Antibody Fv variants against a DUF2917 domain-containing protein

Target, a DUF2917 domain-containing protein from Betaproteobacteria: MELHLKAPLIALAPGEVIALDDVAGATIKPTRGTVWITEEGDTADFVLRPGERRVVQNEGRTVVQAIDCAWISIRESLPEAA

Starting Fv, with heavy (HC) and light (LC) chains each numbered sequentially: VH: QVQLQESGPGLVKPSETLSLTCTVSGFSDSGFFIHWVRQAPGKGLEWLGVIYRTGTTNYNTPFTSRLTISVDTSKNQFSLKLSSVTAADTAVYYCARQYFLAFDHWGQGTLVTVSS VL: EIVLTQSPDFQSVTPKEKVTITCRASQSVVHMLHWYQQKPDQSPKLLIKHASILMSGIPSRFSGSGSGTDFTLTINSLEAEDAATYYCQQLFSSPITFGQGTKLEIK

A model of the two together, with the target as the first chain:
Amino acid sequence: MELHLKAPLIALAPGEVIALDDVAGATIKPTRGTVWITEEGDTADFVLRPGERRVVQNEGRTVVQAIDCAWISIRESLPEAA
Amino acid sequence: QVQLQESGPGLVKPSETLSLTCTVSGFSDSGFFIHWVRQAPGKGLEWLGVIYRTGTTNYNTPFTSRLTISVDTSKNQFSLKLSSVTAADTAVYYCARQYFLAFDHWGQGTLVTVSS
Amino acid sequence: EIVLTQSPDFQSVTPKEKVTITCRASQSVVHMLHWYQQKPDQSPKLLIKHASILMSGIPSRFSGSGSGTDFTLTINSLEAEDAATYYCQQLFSSPITFGQGTKLEIK
């Protein structure tokens, strides 16, 4: 599957912040490191550790900050085949 | 309960090194970053720098040659050193905790005066 | 560097009136814009995170709005205890920057 909006794996240095557009319904999963995630308008903030995942809930911007060196994947909401 | 407290000498002579400690208590397992911010008398807030969970630092550009931020993780003590101080460095110095992308707790601040 | 410009710099206000403070960013900070209150001789206190999320324990007369470059802090019915200096802050791009501050005084 080709992901035209974002690279399938993003490397983040400690403290690096990125904003993600048009990712509602996508799954964010750190494969290494830990990140903080906030979605525009959402009162809840989330920590994702390696192997954890979150489906983006809101249509606004999603911001991710690496707590340590992190690699995250961003995939459309469709699960992998068994 | 998260608490931050700055400590250090209130008077520093010009050309010497200003040295402060921020002690963080009530720490949880969640990650956080410690920032240093200062405020000259009657002026606004000026960000100095941050130390990340890995020990990596990021300093505001004017301070890159003079500022050192460090941590003793065994004691949750964060240190700020600013070398070659002048009267322009007189300010209240704060440490602040970043948690989930906001500064949710600040220390009470400590006034440092640079004078003769 | 992202410059945050607040307006007004200073305002003398009658109790019970509505107060609006603006913060304009030189580049988009998306929703990573925060508001702090600093009373005389005190440290800053986080009022609103992420442009619009009111922190626990902050009176509901405070609200925030905006996204991108234009942000507003509103105090719907000013109380005497709200006399303070208010700062916006962005945490989207290094270096972290604050607005110059808006001082509110009670008439």

All structures and binding effects described here come from computation, not measurement.

Trial 1. HC Phe100Leu/LC His50Ala shrinks two rings: Phe100 in CDR-H3, which lies against target Trp36, Asp45, Phe46 and Val47, and His50 in CDR-L2, which touches target Thr38. With these mutations, the modelled complex appears far less stable than the starting one. No reliable pose emerges, so the loss of ring packing at either site is only a plausible cause.

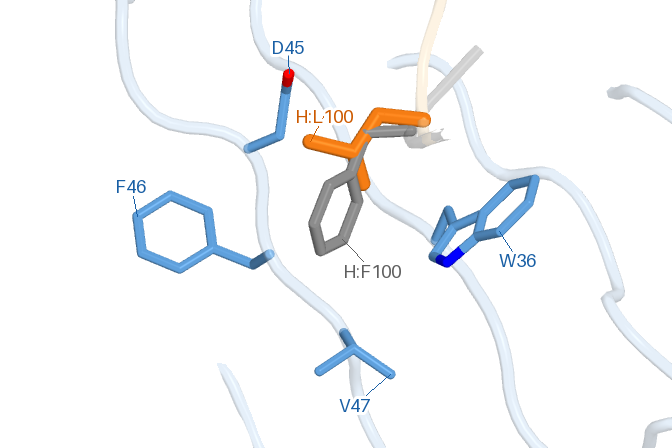
HC Phe100Leu overlaid on the earlier pose, with the old side chain gray, the new one orange and target Trp36, Asp45, Phe46 and Val47 blue. In every panel, a dashed line is a polar contact in that particular model; the text counts only contacts that most of the models share.

Trial 2. HC Leu101Trp/LC Phe92Arg alters a CDR-H3 leucine resting on target Thr38 and Gln65 and a CDR-L3 phenylalanine covering target Val17 and Ala19. The target is predicted to be bound much less well than by the starting design. The new contacts are uncertain. Tryptophan may be too bulky, and arginine would bring a charge to a nonpolar patch.

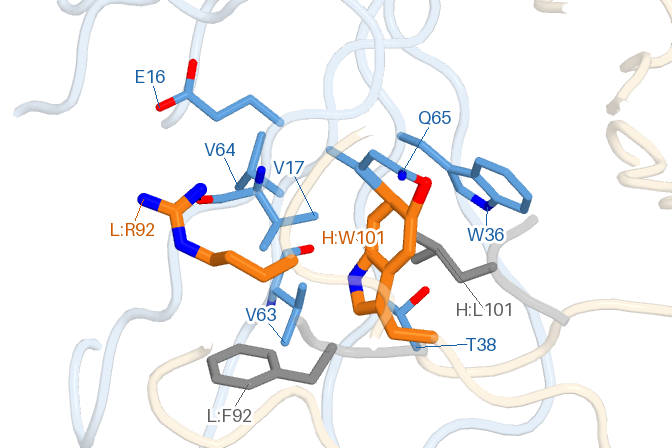
HC Leu101Trp/LC Phe92Arg with target Val17, Trp36, Thr38 and Gln65.

Trial 3. HC Gly31Asn/Tyr52Ala changes a CDR-H1 glycine that grazes target Trp36 and a CDR-H2 tyrosine lying on target Pro14 and Gly15. The variant is a far worse predicted binder than the start and cannot be placed with confidence. Aromatic rings stack well on proline, so removing the tyrosine may be costly, although the glycine could also matter.

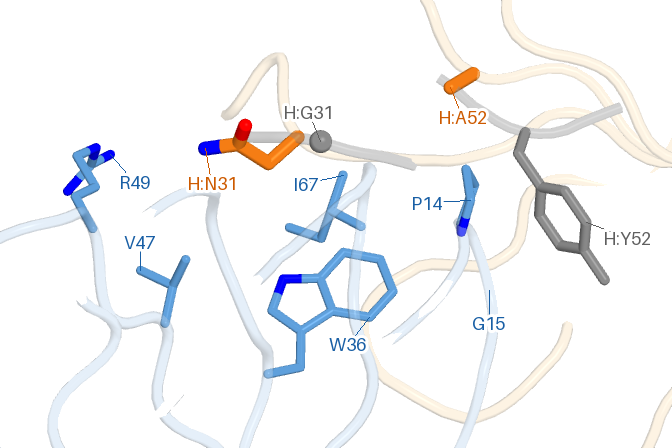
HC Gly31Asn/Tyr52Ala with target Pro14, Gly15 and Trp36.

Trial 4. HC Phe100Pro/LC Ile53Thr replaces the ring on target Trp36 and Asp45 to Val47, along with a CDR-L2 isoleucine touching target Thr43. Predicted affinity stays about level, and the start remains the best design so far. Proline keeps only Trp36 and Asp45, while threonine still meets Thr43. Elsewhere, LC Val30 reaches target Val63, LC His31 reaches target Thr38, and LC His50 hydrogen-bonds to target Asp45. These gains may offset the missing ring.

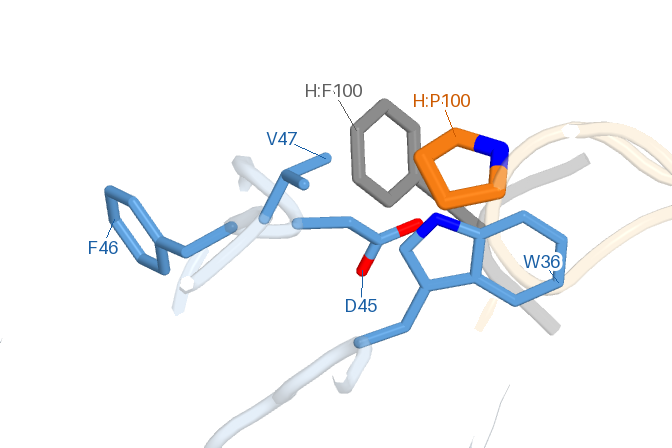
HC Phe100Pro with target Trp36, Asp45, Phe46 and Val47.

Trial 5. HC Tyr99Met/LC His31Val affects a CDR-H3 tyrosine at the edge of target Trp36 and a CDR-L1 histidine against target Glu40, Arg61 and Val63. The Fv ends up with much weaker predicted binding than the start. Its placement is unresolved, but valine may be too short to span the histidine's site, and the tyrosine may support its own loop.

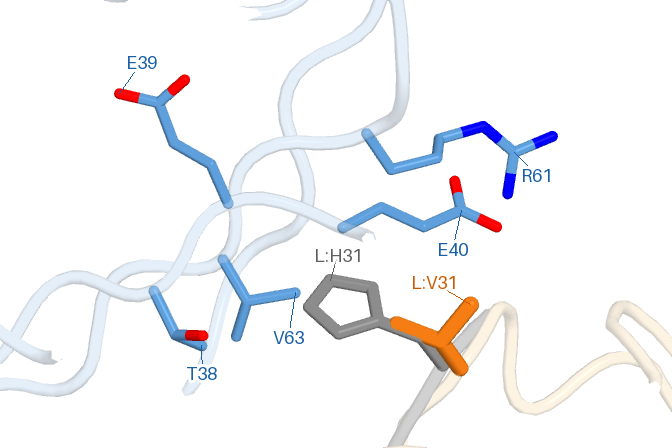
LC His31Val overlaid on the earlier pose, with target Glu40, Arg61 and Val63.

Trial 6. HC Phe33Val/Leu101Met exchanges the CDR-H1 ring that contacts target Gly15, Trp36 and Ile67, and the leucine on target Thr38 and Gln65. The computed complex looks far less stable than the starting one and has no dependable geometry. Valine probably cannot fill the ring's space, and flexible methionine may fit less snugly than leucine.

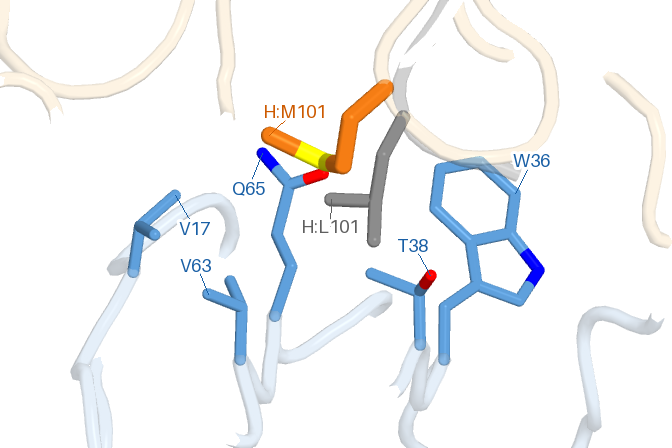
HC Leu101Met overlaid on the earlier pose, with target Val17, Thr38 and Gln65.

Trial 7. LC Ser28Arg/Met32Gly changes two CDR-L1 residues, a serine that brushes target Arg61 and a methionine on target Val63. Following these mutations, the target is expected to be held far more weakly than by the start. No pose is trustworthy. Glycine removes a nonpolar side chain and may loosen the loop, while the new arginine could repel target Arg61.

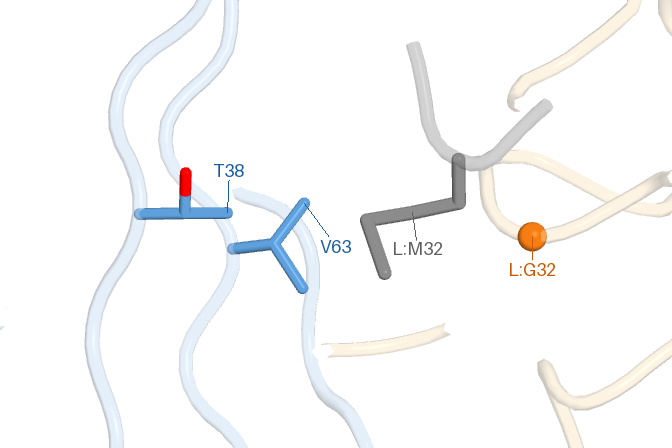
LC Met32Gly with target Thr38 and Val63.

Trial 8. HC Leu101Lys/LC His31Asn replaces the leucine beside target Thr38 and Gln65 and the histidine beside target Glu40, Arg61 and Val63. This variant is modelled as a much poorer binder than the start, with uncertain contacts. Burying lysine's charge is a likely penalty, and asparagine offers less packing surface than a ring.

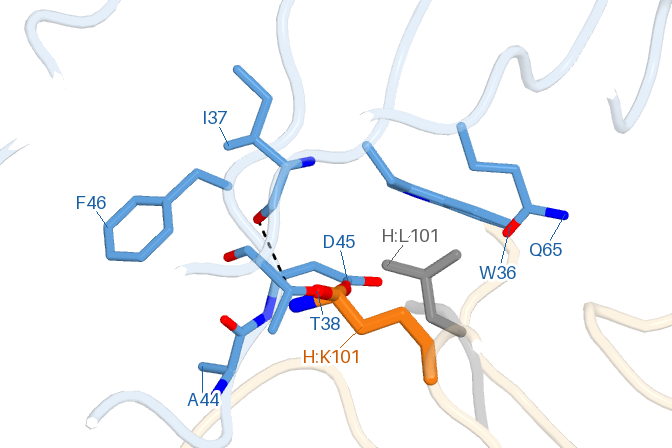
HC Leu101Lys with target Trp36, Thr38, Asp45 and Gln65.

Trial 9. HC Gly31Phe/Phe100Gln adds a ring where glycine skims target Trp36 and removes the one on target Trp36 and Asp45 to Val47. Predicted affinity falls below that of the start, though less steeply than in the preceding trial. The pose is again unclear. Polar glutamine may suit this largely nonpolar patch poorly, or the added ring may crowd its neighbours.

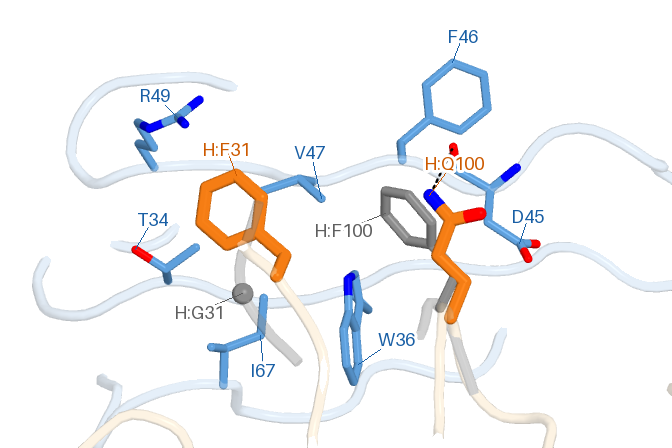
HC Gly31Phe/Phe100Gln with target Trp36, Phe46, Val47 and Arg49.

Trial 10. HC Tyr52His/LC Leu91Ile alters the tyrosine on target Pro14 and Gly15 and a CDR-L3 leucine in marginal contact with target Val17 and Gln65. In the model, the Fv ends up binding far worse than the start and finds no convincing orientation. The smaller histidine may cover the proline less well, and isoleucine's branching could disturb CDR-L3.

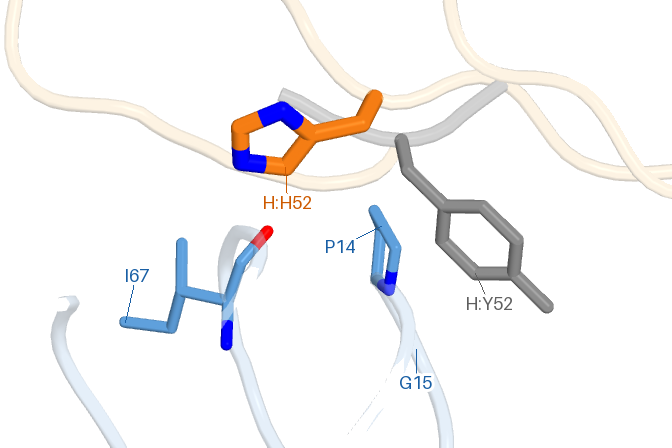
HC Tyr52His overlaid on the earlier pose, with target Pro14, Gly15 and Ile67.

Trial 11. HC Phe32Leu/Phe100Leu replaces a CDR-H1 ring that just reaches target Trp36 and the CDR-H3 ring on target Trp36 and Asp45 to Val47. The predicted complex appears far less stable than the starting one, and its contacts cannot be assigned. Both variants with HC Leu100 fare badly, suggesting a poor fit, though neither isolates it. Since proline is tolerated in trial 4, ring loss alone is an incomplete explanation.

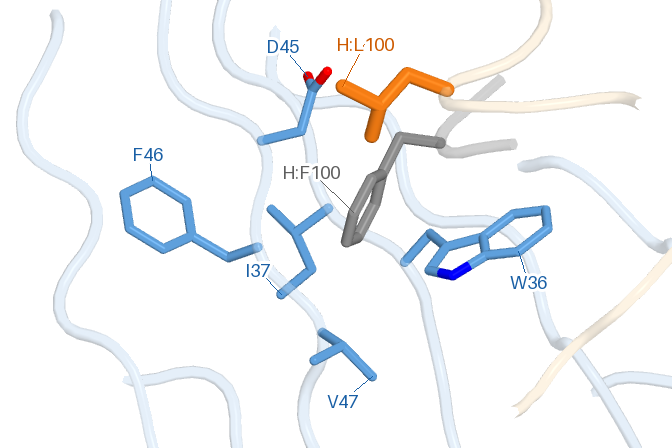
HC Phe100Leu overlaid on the earlier pose, with target Trp36, Ile37, Phe46 and Val47.

Trial 12. HC Arg53Leu/Thr54Ser changes CDR-H2, where arginine lies on target Ile67 and threonine touches target Pro14 and Asp68. The target is predicted to be bound better than by the start, making this the best design so far, and both mutations carry forward. Leucine keeps the Ile67 contact, serine gives up Pro14 but hydrogen-bonds to Asp68, and LC His31 gains target Thr38. A nonpolar partner for isoleucine, the hydroxyl bond to aspartate, or both may account for the gain.

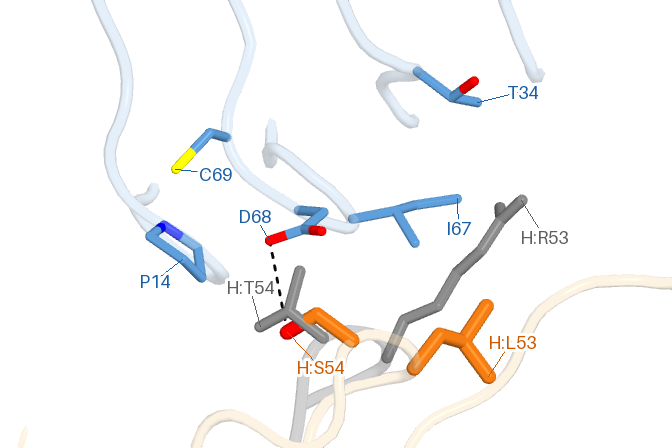
HC Arg53Leu/Thr54Ser with target Pro14, Ile67 and Asp68.

Trial 13. LC His31Arg/Met32Ile replaces the histidine now spanning target Thr38, Glu40, Arg61 and Val63, and the methionine on target Val63. The variant is a worse predicted binder than the best design so far. Arginine forms a salt bridge with Glu40 but loses the histidine's other partners. Isoleucine keeps Val63, while HC Leu101 leaves target Thr38. Broad packing here seems to be worth more than the charge pair.

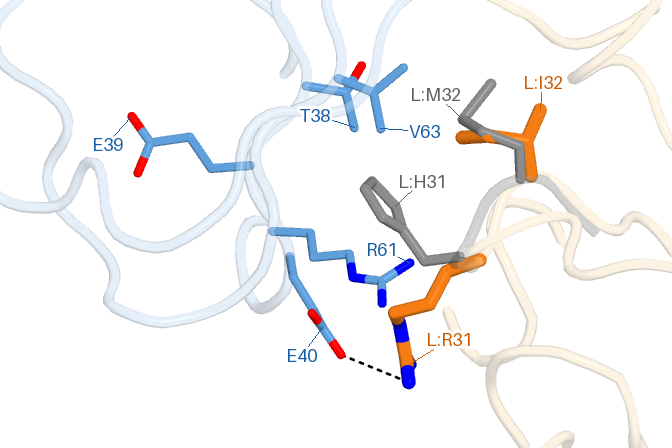
LC His31Arg/Met32Ile with target Thr38, Glu40, Arg61 and Val63.

Trial 14. HC Phe100Glu/LC Phe92His exchanges the ring on target Trp36 and Asp45 to Val47 and the ring on target Val17 and Ala19. Predicted affinity drops far below that of the best design so far, with no reliable structure. Glutamate could repel target Asp45, and histidine is probably too polar for the valine and alanine.

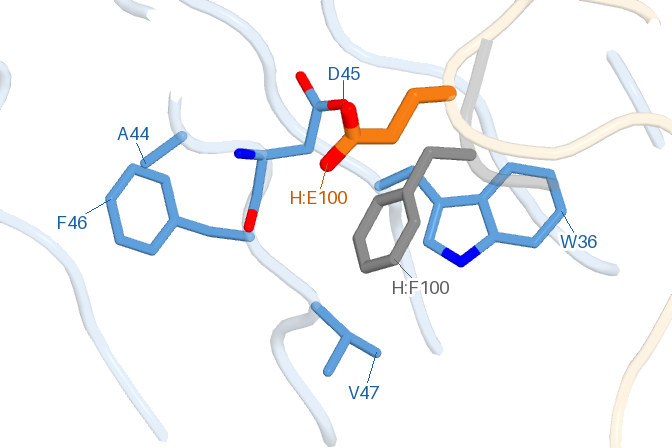
HC Phe100Glu overlaid on the earlier pose, with target Trp36, Asp45, Phe46 and Val47.

Trial 15. HC Phe33Tyr/LC Lys49Tyr adds a hydroxyl to the ring on target Trp36 and Ile67 and replaces a framework lysine salt-bridged to target Asp45. The Fv ends up with far weaker computed binding than the best design so far, and its position is uncertain. Tyrosine cannot preserve the salt bridge, and the hydroxyl at HC 33 may lack room or a partner.

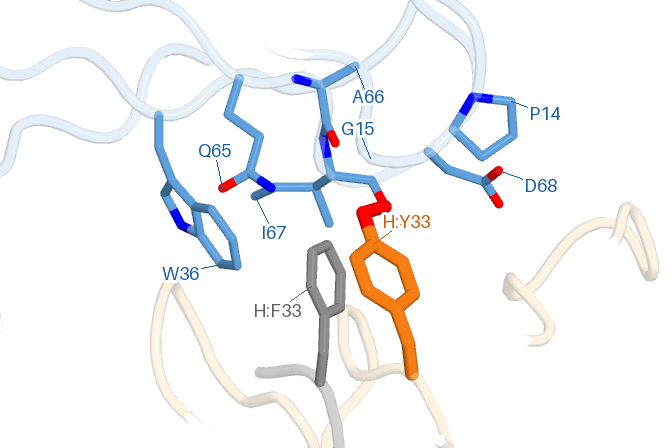
HC Phe33Tyr with target Gly15, Trp36, Gln65 and Ile67.

Trial 16. HC Phe100Pro/LC His31Phe changes the ring on target Trp36 and Asp45 to Val47 and the histidine on target Thr38, Glu40, Arg61 and Val63. The modelled complex appears more stable than that of the best design so far, and both mutations are kept. LC Phe31 retains the histidine's contacts and adds target Glu39. Proline again touches only Trp36 and Asp45, and LC Ser67 loses its hydrogen bond to target Glu40. Because the proline variant in trial 4 is neutral, the larger, less polar ring at LC 31 is the likelier contributor, though it is not tested alone.

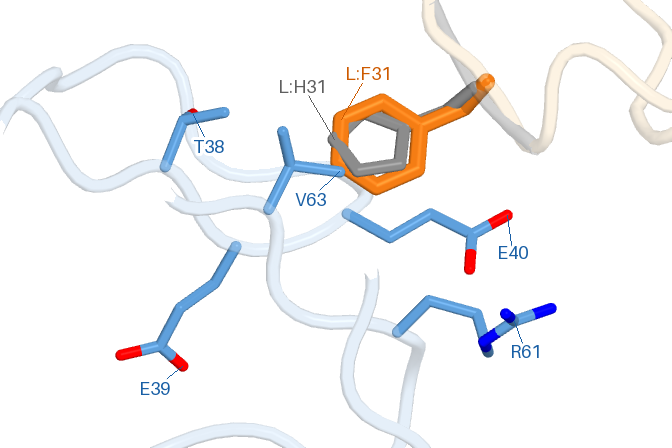
LC His31Phe with target Thr38, Glu39, Glu40, Arg61 and Val63.

Trial 17. HC Tyr52Ala/LC Ile53Thr alters the tyrosine on target Pro14 and Gly15 and the isoleucine that now lies along target Gly41, Asp42 and Thr43. The target is predicted to be bound far less well than by the best design so far. Alanine merely grazes target Ile67, and threonine keeps only Thr43. Together with trials 3 and 4, this points toward the missing tyrosine, although the reduced LC contact may contribute.

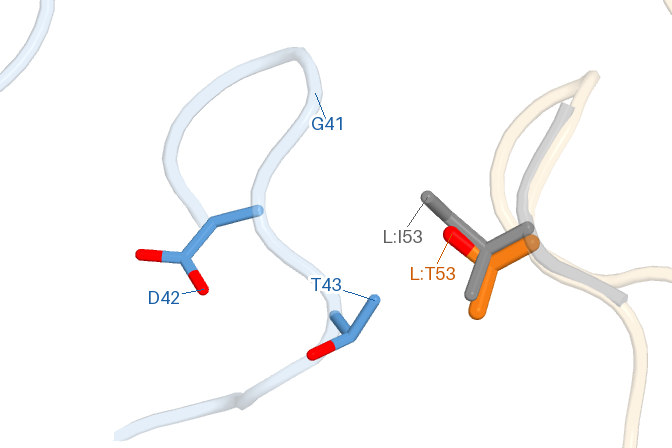
LC Ile53Thr with target Gly41, Asp42 and Thr43.

Trial 18. HC Pro100Phe/LC Met32Leu returns phenylalanine to where proline meets target Trp36 and Asp45, and replaces the methionine on target Val63. The variant is a better predicted binder than the best design so far, and both mutations are kept. The ring regains target Phe46 and Val47, and the new leucine holds Val63. HC Leu101 shifts from target Trp36 and Thr38 to Val17. Wider aromatic coverage and a less flexible partner for Val63 may each help.

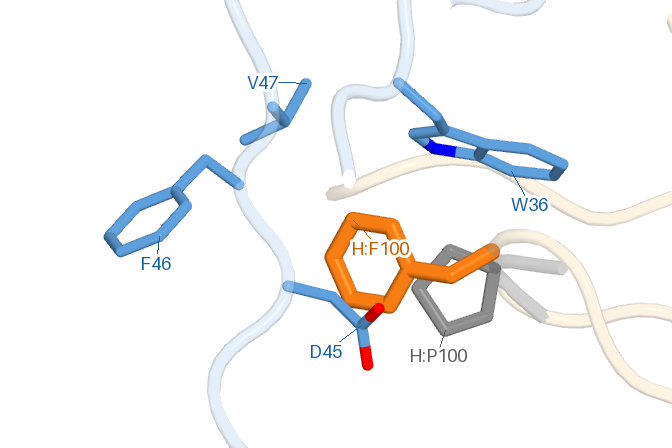
HC Pro100Phe with target Trp36, Asp45, Phe46 and Val47.

The best design overall is that of trial 18. It differs from the start by HC Arg53Leu/Thr54Ser and LC His31Phe/Met32Leu, has a confidently modelled interface, and is predicted to bind far better.

Final sequence: VH: QVQLQESGPGLVKPSETLSLTCTVSGFSDSGFFIHWVRQAPGKGLEWLGVIYLSGTTNYNTPFTSRLTISVDTSKNQFSLKLSSVTAADTAVYYCARQYFLAFDHWGQGTLVTVSS VL: EIVLTQSPDFQSVTPKEKVTITCRASQSVVFLLHWYQQKPDQSPKLLIKHASILMSGIPSRFSGSGSGTDFTLTINSLEAEDAATYYCQQLFSSPITFGQGTKLEIK

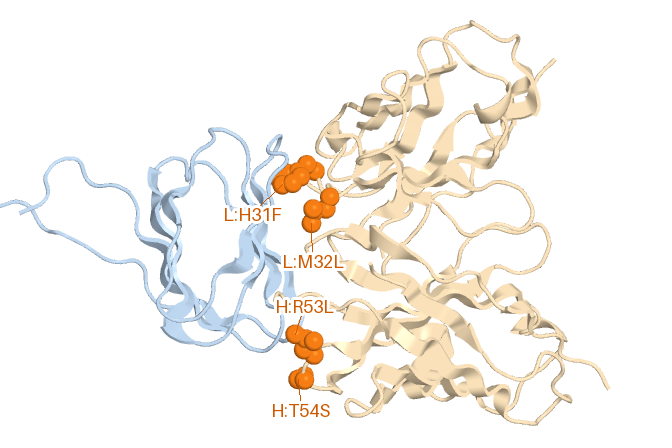
The final complex, with the target pale blue, the binder pale orange and side chains that differ from the start as orange spheres.

The predictions favor broad aromatic and nonpolar coverage of this target, although paired mutations leave each residue's share uncertain. HC Phe33 and Phe100 meet target Trp36, HC Tyr52 covers target Pro14 and Gly15, LC Phe92 covers target Val17 and Ala19, and LC Phe31 spans target Thr38 to Glu40, Arg61 and Val63. Leucine suits HC 53 against target Ile67, HC 101 against target Val17 and Gln65, and LC 32 against target Val63. Proline is a workable alternative at HC 100, and serine suits HC 54. Polar links complete the modelled interface: HC Gln98 to target Gln65, LC Lys49 and His50 to target Asp45, and LC Ser67 to target Glu40 and Arg61.

The predictions disfavor variants that shrink HC Tyr52, alter HC Phe33 or Leu101, strip the side chain from LC 32, or give up the LC Lys49 salt bridge. They also weigh against leucine, glutamine or glutamate at HC 100, polar or charged residues at LC 92, and non-aromatic residues at LC 31.